# Designing an antibody against PriB

The target is PriB, a replication restart protein from Neisseria meningitidis serogroup C. The site is a loop rich in basic residues, together with neighbouring strands.

Target sequence: MGFNNLVSLAALIEKVFPIRYTPAGISVLDIILKHESWQKENGQQCFVQLEIPARILGRQAEEWQYRQGVYVHVEGFLAQKSRRSLMPMLRIQNIKEYKG

Starting antibody Fv: VH: EVQLVESGGGLVQPGGSLRLSCAASGFTLSDYNMNWVRQAPGKGLEWVGEILMKLLGSTTHYAESVKGRFTISRDDSKNSLYLQMNSLKTEDTAVYYCARFEADYSGGKDRLYGLAPWGQGTTVTVSS VL: DIVMTQTPLSLSVTPGQPASISCKSSQSLLHVDGSNLLNWVLQKPGQSPQRLIYEASKRSSGVPDRFSGSGSGTDFTLKISRVEAEDVGVYYCMQYDEDITFGQGTKLEIK

Backbone model:
């Protein structure tokens, strides 16, 4: 069953962890994204804050490893942070600099 | 009072089977990831495998040395953890401990504390 | 699997003197939330293992403050500031990232 799992988020790259590699040689970059915005919920404006761990694989991991402090637009899907975790991680499929 | 009590150990011949039990009291076993760890005579500790808590889908994972031969299961109605050991080898001779994986998921956070408490252990001897 | 390497494998300590045990992991144990996924575990003679330290540096309830853990990433240390007779046993470091693995153990004896 092909259920949707799509997230689009504008965020600050708040923290970048050192790049690492899978046994197959695939680059892995873990980051913390920080998001703040005003959203409408049930007709009311609410200020939302979010810090979420995210992961970038492959060429994009190498491209973004030195970009802490940059605002980005990310697209990806949510999965568990680790197998013993209930908290999500954003698995980034696309990342680009946020241009406003 | 949180307690874990293993049972079912004994003497078995190579190629045989044995089922270990771990009875939990003082907590709901299905709310925690549960583990089996063994210790061969005069040797260190070796992780055998785990069964994840119900909220994490009760998924099992095994050390490579036992994969395909051992099966971990849980019976929620008896608040008990089991280790089914098949195709036993002499190197499976050990004291087997069950251990709870301690974590705190409250407040929208995952705090992972590792293994506590441990049971008293049950001895398995695989010998001709 | 993450390999955990302890040194020394054996210690003989005069009561009241300090002891220090090193543990190195083959991969970083630093989680994205800033915690290190490492226990120190003590097995006293004839007893089952018991957790002393979690998250590399935090004492479990009831553990005396003479025990302290430190380190991050791949290098970790357990220190006992003043060894007592009740501290005799085998000390293991244990990582709990994915598959759980233990160091070889360090046997602490009183001389």
């Amino acid at each position: 069953m092909g259920f949707n799992n799509l997230v689009s988020l504008a965020a600050l790259i708040e923290k970048v962890f050192p790049i690492r590699y899978t046994p197959a040689g695939i680059s892995v970059l873990d980051i913390i994204l920080k998001h703040e915005s005003w959203q409408k919920e049930n007709g009311q404006q609410c200020f939302v804050q979010l810090e979420i761990p995210a992961r970038i694989l492959g060429r994009q991991a190498e491209e973004w490893q030195y970009r802490q402090g940059v605002y980005v637009h990310v697209e990806g899907f949510l999965a568990q942070k680790s197998r013993r975790s209930l908290m999500p991680m954003l698995r980034i499929q696309n990342i680009k600099e946020y241009k406003g | 009072e949180v307690q874990l009590v293993e049972s079912g150990g004994g003497l078995v011949q190579p190629g045989g089977s044995l089922r270990l039990s771990c009875a939990a009291s003082g907590f709901t076993l299905s709310d925690y990831n549960m583990n089996w760890v063994r210790q061969a005579p005069g040797k260190g500790l070796e992780w055998v495998g785990e069964i994840l808590m119900k909220l994490l889908g009760s998924t099992t994972h095994y050390a490579e040395s036992v994969k395909g031969r051992f099966t971990i299961s849980r019976d929620d109605s008896k608040n008990s953890l089991y280790l089914q050991m098949n195709s036993l080898k002499t190197e499976d001779t050990a004291v087997y401990y069950c251990a709870r994986f301690e974590a705190d998921y409250s407040g929208g956070k995952d705090r992972l504390y590792g293994l506590a408490p441990w049971g008293q252990g049950t001895t398995v001897t695989v010998s001709s | 699997d993450i390999v955990m390497t302890q040194t020394p494998l054996s210690l003989s300590v005069t009561p009241g003197q300090p002891a220090s045990i090193s543990c190195k992991s083959s991969q970083s144990l630093l989680h994205v939330d800033g915690s290190n996924l490492l226990n120190w575990v003590l097995q006293k003679p004839g007893q089952s293992p018991q957790r002393l330290i979690y998250e590399a540096s935090k004492r479990s309830s009831g553990v005396p403050d003479r025990f302290s853990g430190s380190g991050s990433g791949t290098d970790f240390t357990l220190k006992i500031s003043r060894v007592e007779a009740e501290d005799v046993g085998v000390y293991y470091c244990m990582q709990y990232d994915e598959d759980i693995t233990f160091g070889q153990g360090t046997k602490l004896e009183i001389k």

All structures and effects on binding here are computational judgments about a modelled interface, not measurements. Antibody residues are marked heavy or light and numbered sequentially along each chain; unmarked residues are PriB's. The reference is the best design so far, initially the starting Fv.

## Step 1

Q: Heavy Gly108 grazes Met87, while heavy Asp110 packs against and hydrogen-bonds to Ser85, Leu86 and Met87. What do heavy Gly108Phe and Asp110Asn do?

A: Predicted binding is weaker, so both are dropped. Heavy Phe108 meets Glu51 and Met87. Heavy Asn110 keeps the hydrogen bonds but loses packing and charge, which may matter beside a basic loop.

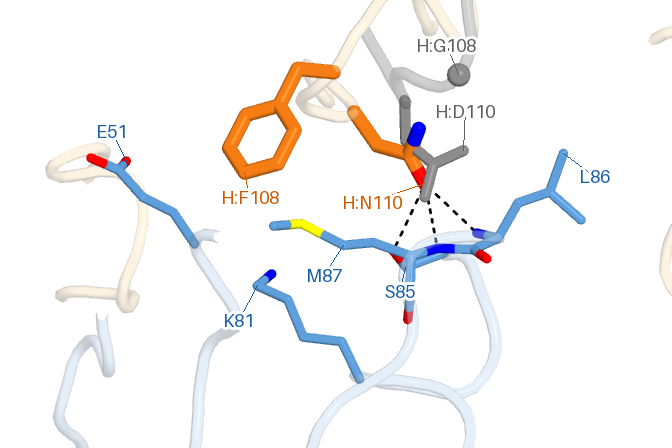
Heavy Gly108Phe and Asp110Asn near Glu51, Ser85, Leu86 and Met87, with old side chains gray, new ones orange and target residues blue. In every panel, a dashed line is a polar contact in that particular model; the text counts only contacts that most of the models share.

## Step 2

Q: Heavy Met53 touches Leu86, and heavy Leu56 touches Arg84 and Leu86. How do heavy Met53Phe and Leu56Met fare?

A: Predicted binding is about the same, and the reference stays. Both retain their contacts, with heavy Met56 adding Ser85. Leu86 seems to accept various hydrophobic partners.

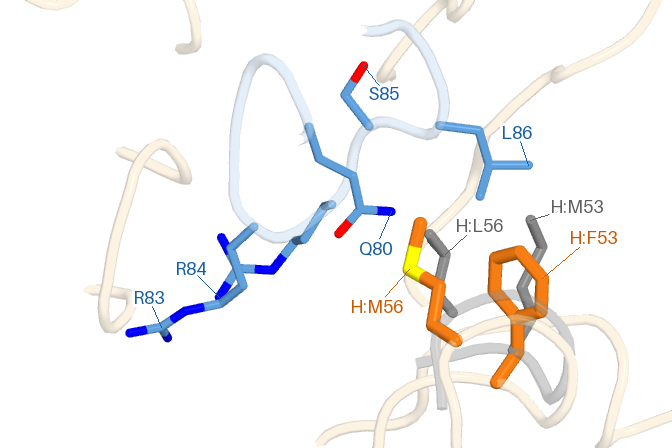
Heavy Met53Phe and Leu56Met near Arg84, Ser85 and Leu86.

## Step 3

Q: Heavy Glu50 forms salt bridges with Arg83 and Arg84, and heavy Phe101 rests against Arg84. What follows from heavy Glu50Asp and Phe101Gln?

A: This is a far poorer predicted binder and is discarded. No reliable complex emerges. The shorter aspartate may miss the arginines, though losing the ring could also contribute.

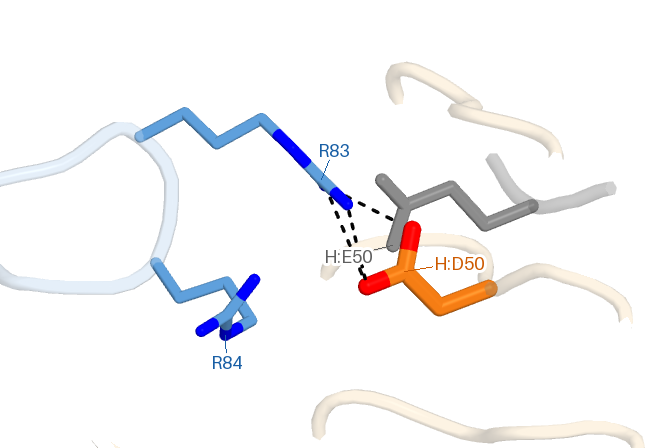
Heavy Glu50Asp near Arg83 and Arg84.

## Step 4

Q: Heavy Asp110 hydrogen-bonds along Ser85 to Met87, and light Ile100 brushes Arg84. What about heavy Asp110Ile with light Ile100Tyr?

A: The pair is expected to hurt greatly and is dropped. The binding geometry becomes uncertain. Isoleucine's side chain cannot hydrogen-bond, and tyrosine might crowd Arg84.

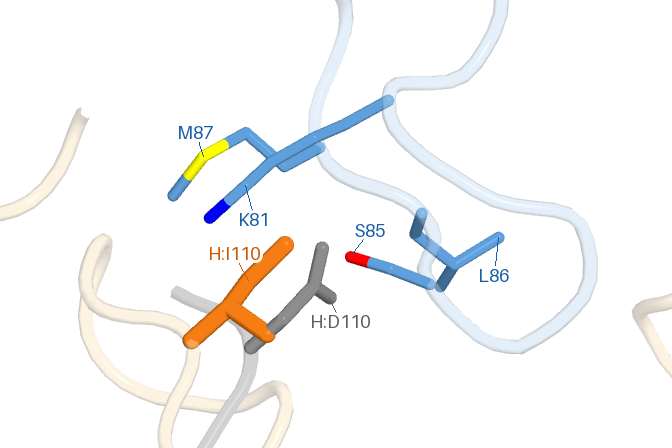
Heavy Asp110Ile near Ser85, Leu86 and Met87.

## Step 5

Q: Heavy Asn33 only just reaches Arg84. Does heavy Asn33Asp help or hurt?

A: Predicted binding is much weaker, so the asparagine stays. The complex cannot be modelled confidently. Although an acid near arginine looks attractive, burying another charge where heavy Glu50 already serves Arg84 may be costly.

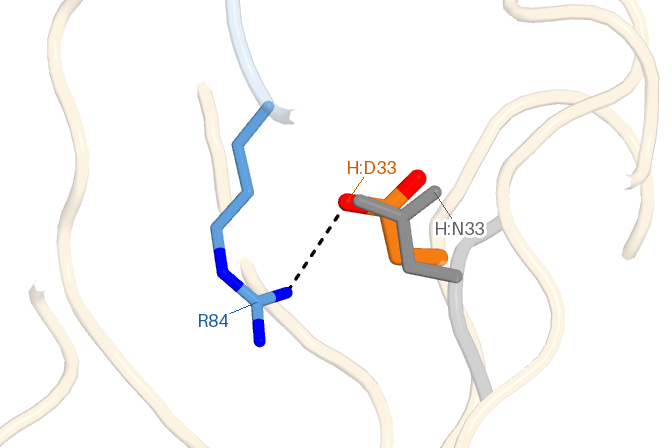
Heavy Asn33Asp near Arg84.

## Step 6

Q: Heavy Leu55 contacts Leu86, and light His31 contacts Lys81. What do heavy Leu55Tyr and light His31Gln change?

A: Predicted binding hardly moves, and neither is kept. Heavy Tyr55 still covers Leu86, while light Gln31 leaves Lys81 and grazes Phe17. The histidine contact may be worth little.

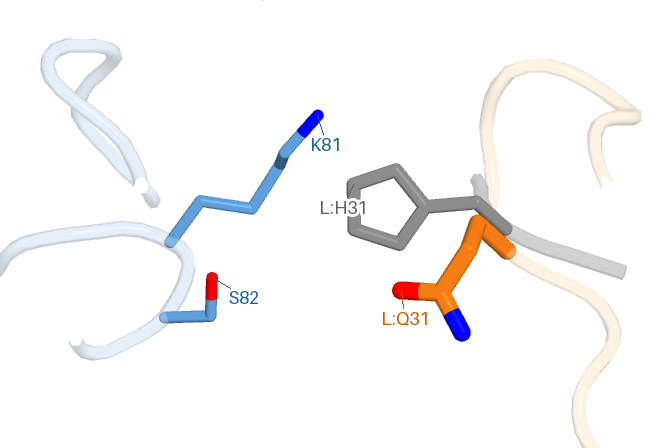
Light His31Gln near Lys81 and Ser82.

## Step 7

Q: Neither heavy Ala116 nor light Asp33 steadily contacts PriB. Do heavy Ala116Asp and light Asp33Asn matter?

A: They make a poorer predicted binder and are discarded. Heavy Asp116 finds no partner, light Asn33 skims Phe17 and Lys81, and packing on Leu86 and Pro53 thins. Removing negative charge near Lys81 is one possible cause.

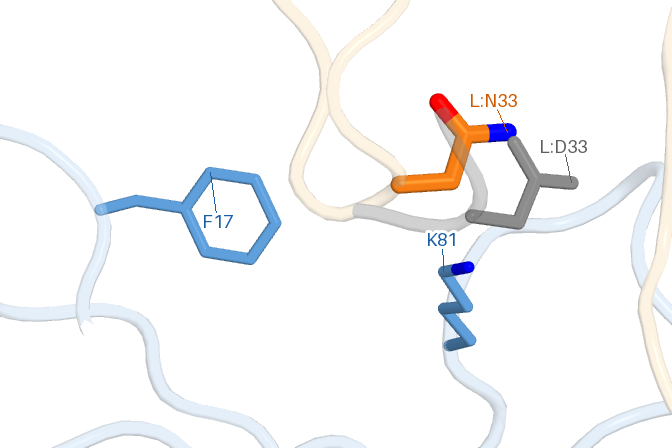
Light Asp33Asn near Phe17 and Lys81.

## Step 8

Q: Heavy Phe101 lies against Arg84, and heavy Asp110 holds Ser85 to Met87. How do heavy Phe101Asp and Asp110Tyr fare?

A: Predicted binding is far weaker, and the reference stands. Without a dependable structure, plausible causes are a buried charge at heavy 101 and a ring disrupting the hydrogen bonds at heavy 110.

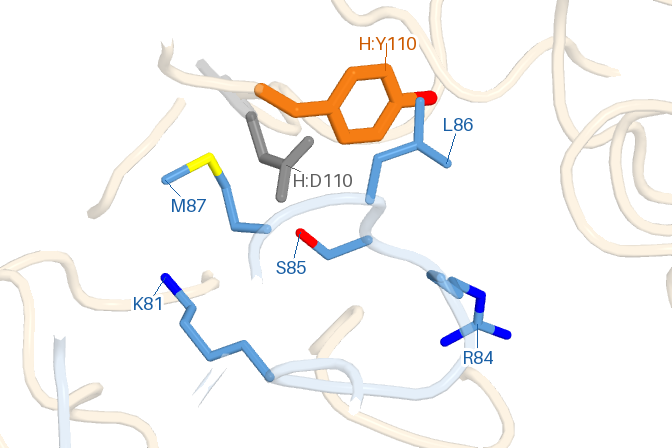
Heavy Asp110Tyr near Ser85, Leu86 and Met87.

## Step 9

Q: Heavy Phe101 contacts Arg84, and light His31 contacts Lys81. What about heavy Phe101Ile with light His31Asp?

A: Predicted binding is stronger, and this becomes the reference. Light Asp31 forms a salt bridge with Lys81, while heavy Ile101 and heavy Leu112 pack against Arg84. The charge pair is a likely contributor, though neither substitution is tested alone.

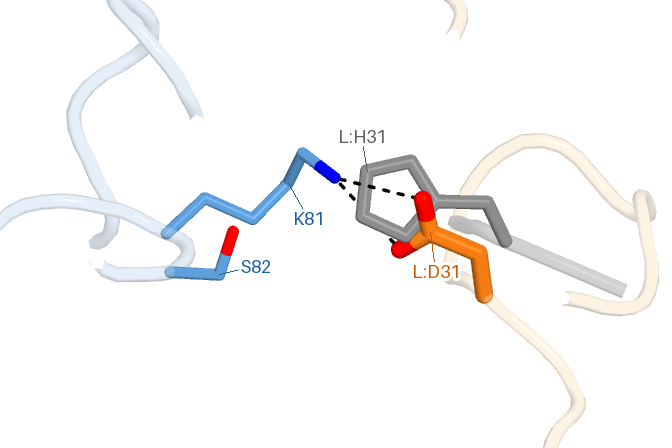
Light His31Asp near Lys81 and Ser82.

## Step 10

Q: Heavy Asp31 has no lasting target contact, and light Ile100 brushes Arg84. What do heavy Asp31Ser and light Ile100Pro do?

A: They are expected to hurt and are dropped. Their own contacts are unchanged, but heavy Ile101, Tyr105 and Leu112 lose hold of Arg84. Proline may reshape that arginine's surroundings.

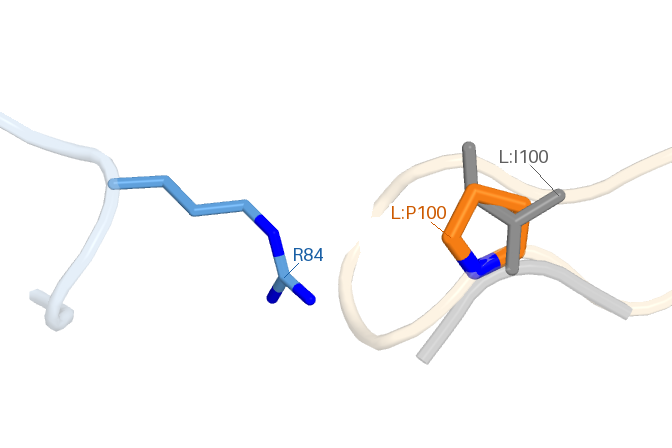
Light Ile100Pro near Arg84, with the old binder overlaid on the new pose.

## Step 11

Q: Heavy Glu50 pairs with Arg83 and Arg84. What is the effect of heavy Glu50Tyr?

A: Predicted binding is much weaker, so glutamate stays. No trustworthy arrangement is found, probably because a bulky neutral ring cannot replace the salt bridges.

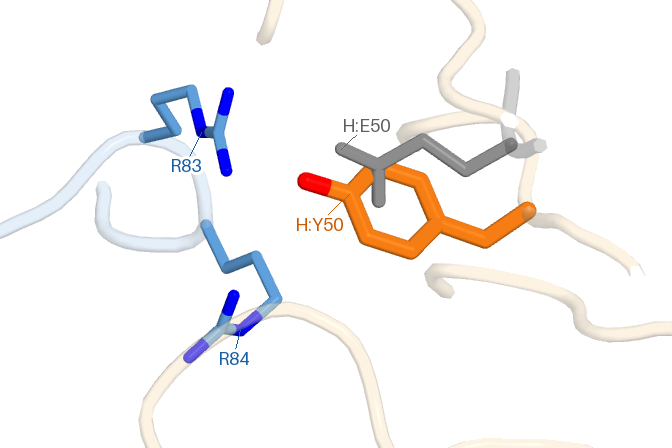
Heavy Glu50Tyr near Arg83 and Arg84.

## Step 12

Q: Heavy Leu112 touches Arg84, while heavy Tyr113 has no steady target partner. How do heavy Leu112Phe and Tyr113Phe fare?

A: Predicted binding is essentially unchanged, and neither is kept. Heavy Phe112 touches Arg84 and Ser85, and heavy Phe113 remains unengaged. Contacts gained and lost elsewhere may cancel.

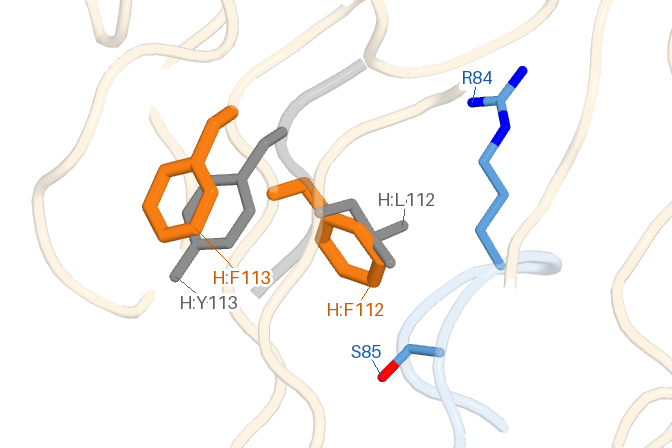
Heavy Leu112Phe and Tyr113Phe with Arg84 and Ser85.

## Step 13

Q: Heavy Ile101 rests on Arg84, and light Leu37 lacks a stable target contact. What follows from heavy Ile101Phe and light Leu37Tyr?

A: This is a comparable predicted binder, so the reference stays. Heavy Phe101 packs against Arg84, and light Tyr37 grazes Lys81. Either hydrophobic residue seems to suit heavy 101, suggesting that light Asp31 drives the gain in step 9.

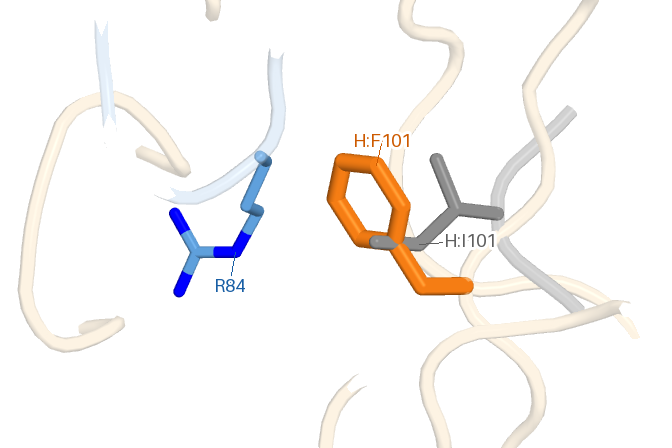
Heavy Ile101Phe near Arg84.

## Step 14

Q: Heavy Leu56 touches Arg84 and Leu86, and light Val32 touches Phe17, Asp30, Pro53 and Lys81. Do heavy Leu56Trp and light Val32Leu help or hurt?

A: They are expected to hurt severely and are discarded. The antibody cannot be placed reliably. Both side chains grow, so either may overfill its space.

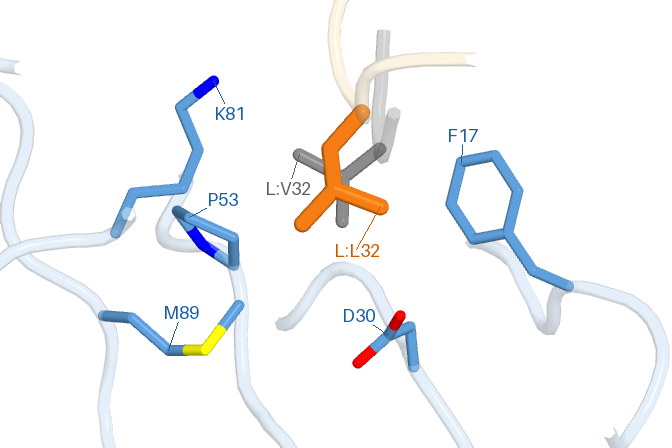
Light Val32Leu near Phe17, Asp30, Pro53 and Lys81.

## Step 15

Q: Heavy Tyr105 hydrogen-bonds to the Arg84 backbone and lies against Leu86. What does heavy Tyr105Asp do?

A: Predicted binding is weaker, so tyrosine stays. Heavy Asp105 makes no steady contact, and heavy Asp110 loses its hold on Ser85 and Leu86. Tyrosine's reach probably helps seat the target loop.

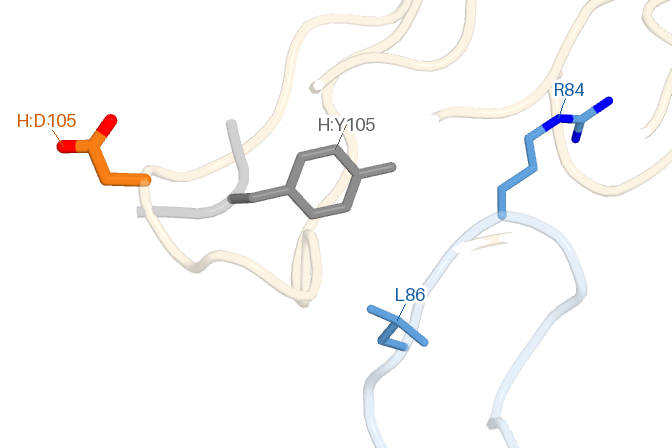
Heavy Tyr105Asp near Arg84 and Leu86.

## Step 16

Q: Heavy Leu52 skims Arg83 and Arg84, and heavy Asp110 hydrogen-bonds along Ser85 to Met87. What about heavy Leu52Tyr and Asp110Trp?

A: The result is a much poorer predicted binder and is dropped. Its pose is unresolved. Lost hydrogen bonds at heavy 110 are again suspect, though that position never changes alone.

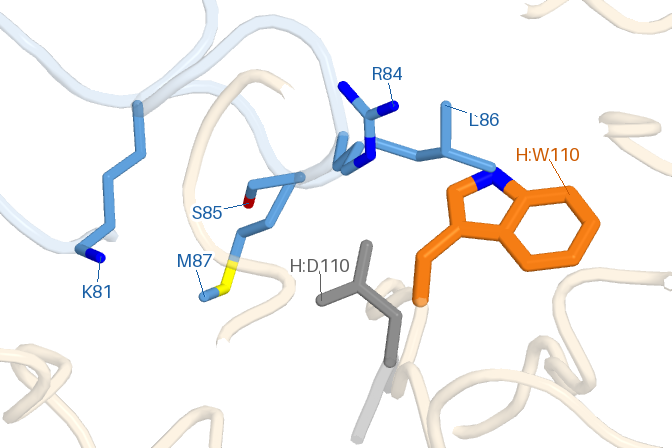
Heavy Asp110Trp near Ser85, Leu86 and Met87.

## Step 17

Q: Heavy Asn33 grazes Arg84, and the light Glu98 backbone hydrogen-bonds to it. How do heavy Asn33Leu and light Glu98Tyr fare?

A: This is a better predicted binder and becomes the reference. Heavy Leu33 packs against Arg84, while light Tyr98 keeps the backbone bond and meets Pro23. Light Asp97 gains a salt bridge with Arg20, and light Gln27 bonds to the Tyr21 backbone. Added nonpolar packing from either substitution may be responsible.

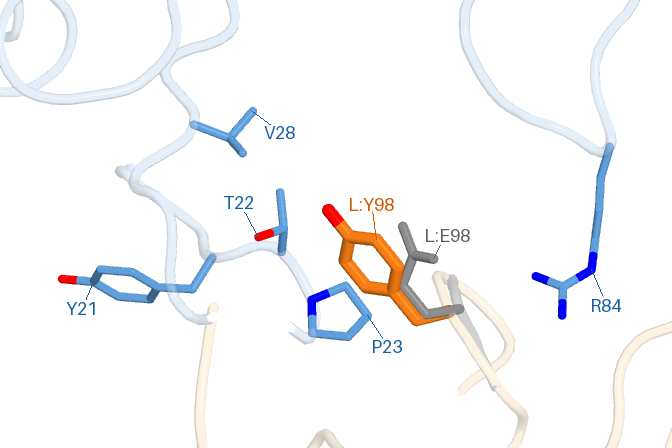
Light Glu98Tyr near Tyr21, Pro23 and Arg84, with the old binder overlaid on the new pose.

## Step 18

Q: Light Leu38 has no lasting contact with PriB. Does light Leu38Phe matter?

A: It is expected to help and joins the reference. Light Phe38 makes no steady contact either, so contacts do not explain the gain. It might support the binding loops from within.

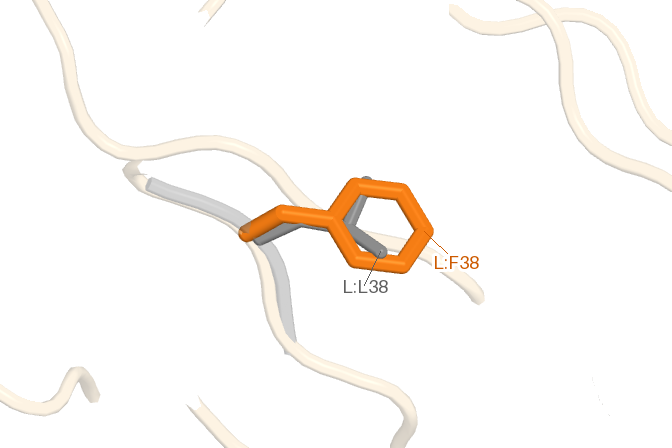
Light Leu38Phe, with no target residue close enough to draw.

## Step 19

Q: Light Tyr98 touches Pro23 and bonds through its backbone to Arg84, which light Ile100 brushes. What do light Tyr98Glu and Ile100Ser do?

A: Predicted binding is far weaker, and both are dropped. Light Glu98 shifts to Ser82 and Arg83, and light Ser100 hydrogen-bonds to Arg84. New polar contacts apparently fail to repay lost packing, including that on Pro23.

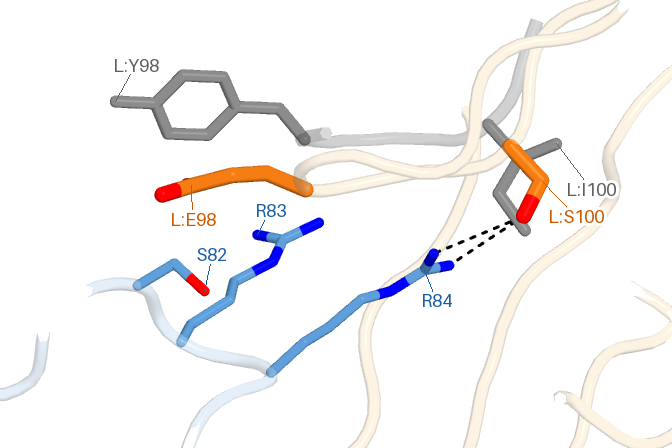
Light Tyr98Glu and Ile100Ser near Ser82, Arg83 and Arg84, with the old binder overlaid on the new pose.

## What PriB wants from a binder

The best design comes from step 18 and is a far better predicted binder than the start, with a confidently modelled interface. It carries heavy Asn33Leu and Phe101Ile, plus light His31Asp, Leu38Phe and Glu98Tyr.

Final design: VH: EVQLVESGGGLVQPGGSLRLSCAASGFTLSDYLMNWVRQAPGKGLEWVGEILMKLLGSTTHYAESVKGRFTISRDDSKNSLYLQMNSLKTEDTAVYYCARIEADYSGGKDRLYGLAPWGQGTTVTVSS VL: DIVMTQTPLSLSVTPGQPASISCKSSQSLLDVDGSNLFNWVLQKPGQSPQRLIYEASKRSSGVPDRFSGSGSGTDFTLKISRVEAEDVGVYYCMQYDYDITFGQGTKLEIK

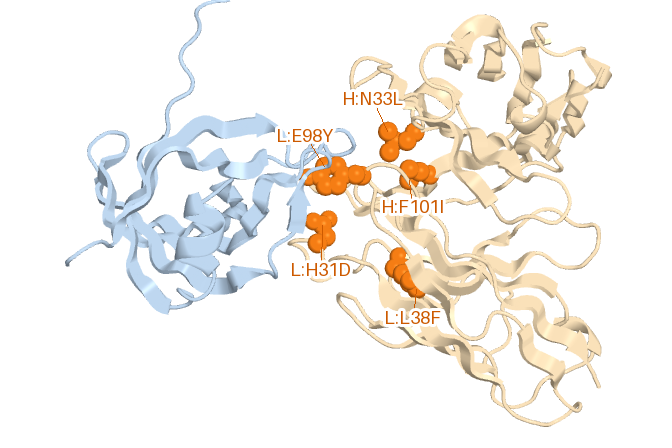
The final complex, with PriB pale blue, the antibody pale orange and side chains differing from the start as orange spheres.

The predictions favor well-placed acids: heavy Glu50 for Arg83 and Arg84, light Asp31 for Lys81, and heavy Asp110 for Ser85 and the adjoining backbone. Light Asp97 and Asp99, never varied, pair with Arg20 and Arg83 respectively.

Around these, they favor nonpolar or aromatic packing: heavy Leu33 on Arg84, heavy Tyr105 and heavy positions 53, 55 and 56 on Leu86, light Val32 by Phe17, and light Tyr98 on Pro23. Heavy 101 accepts isoleucine or phenylalanine, and light Phe38 is preferred despite lacking direct contact.

They argue against replacing heavy Glu50 or putting aspartate at heavy 33 or 105, however basic the site looks. Paired substitutions also caution, less conclusively, against replacing heavy Asp110 or light Ile100, enlarging light Val32, or placing tryptophan at heavy 56.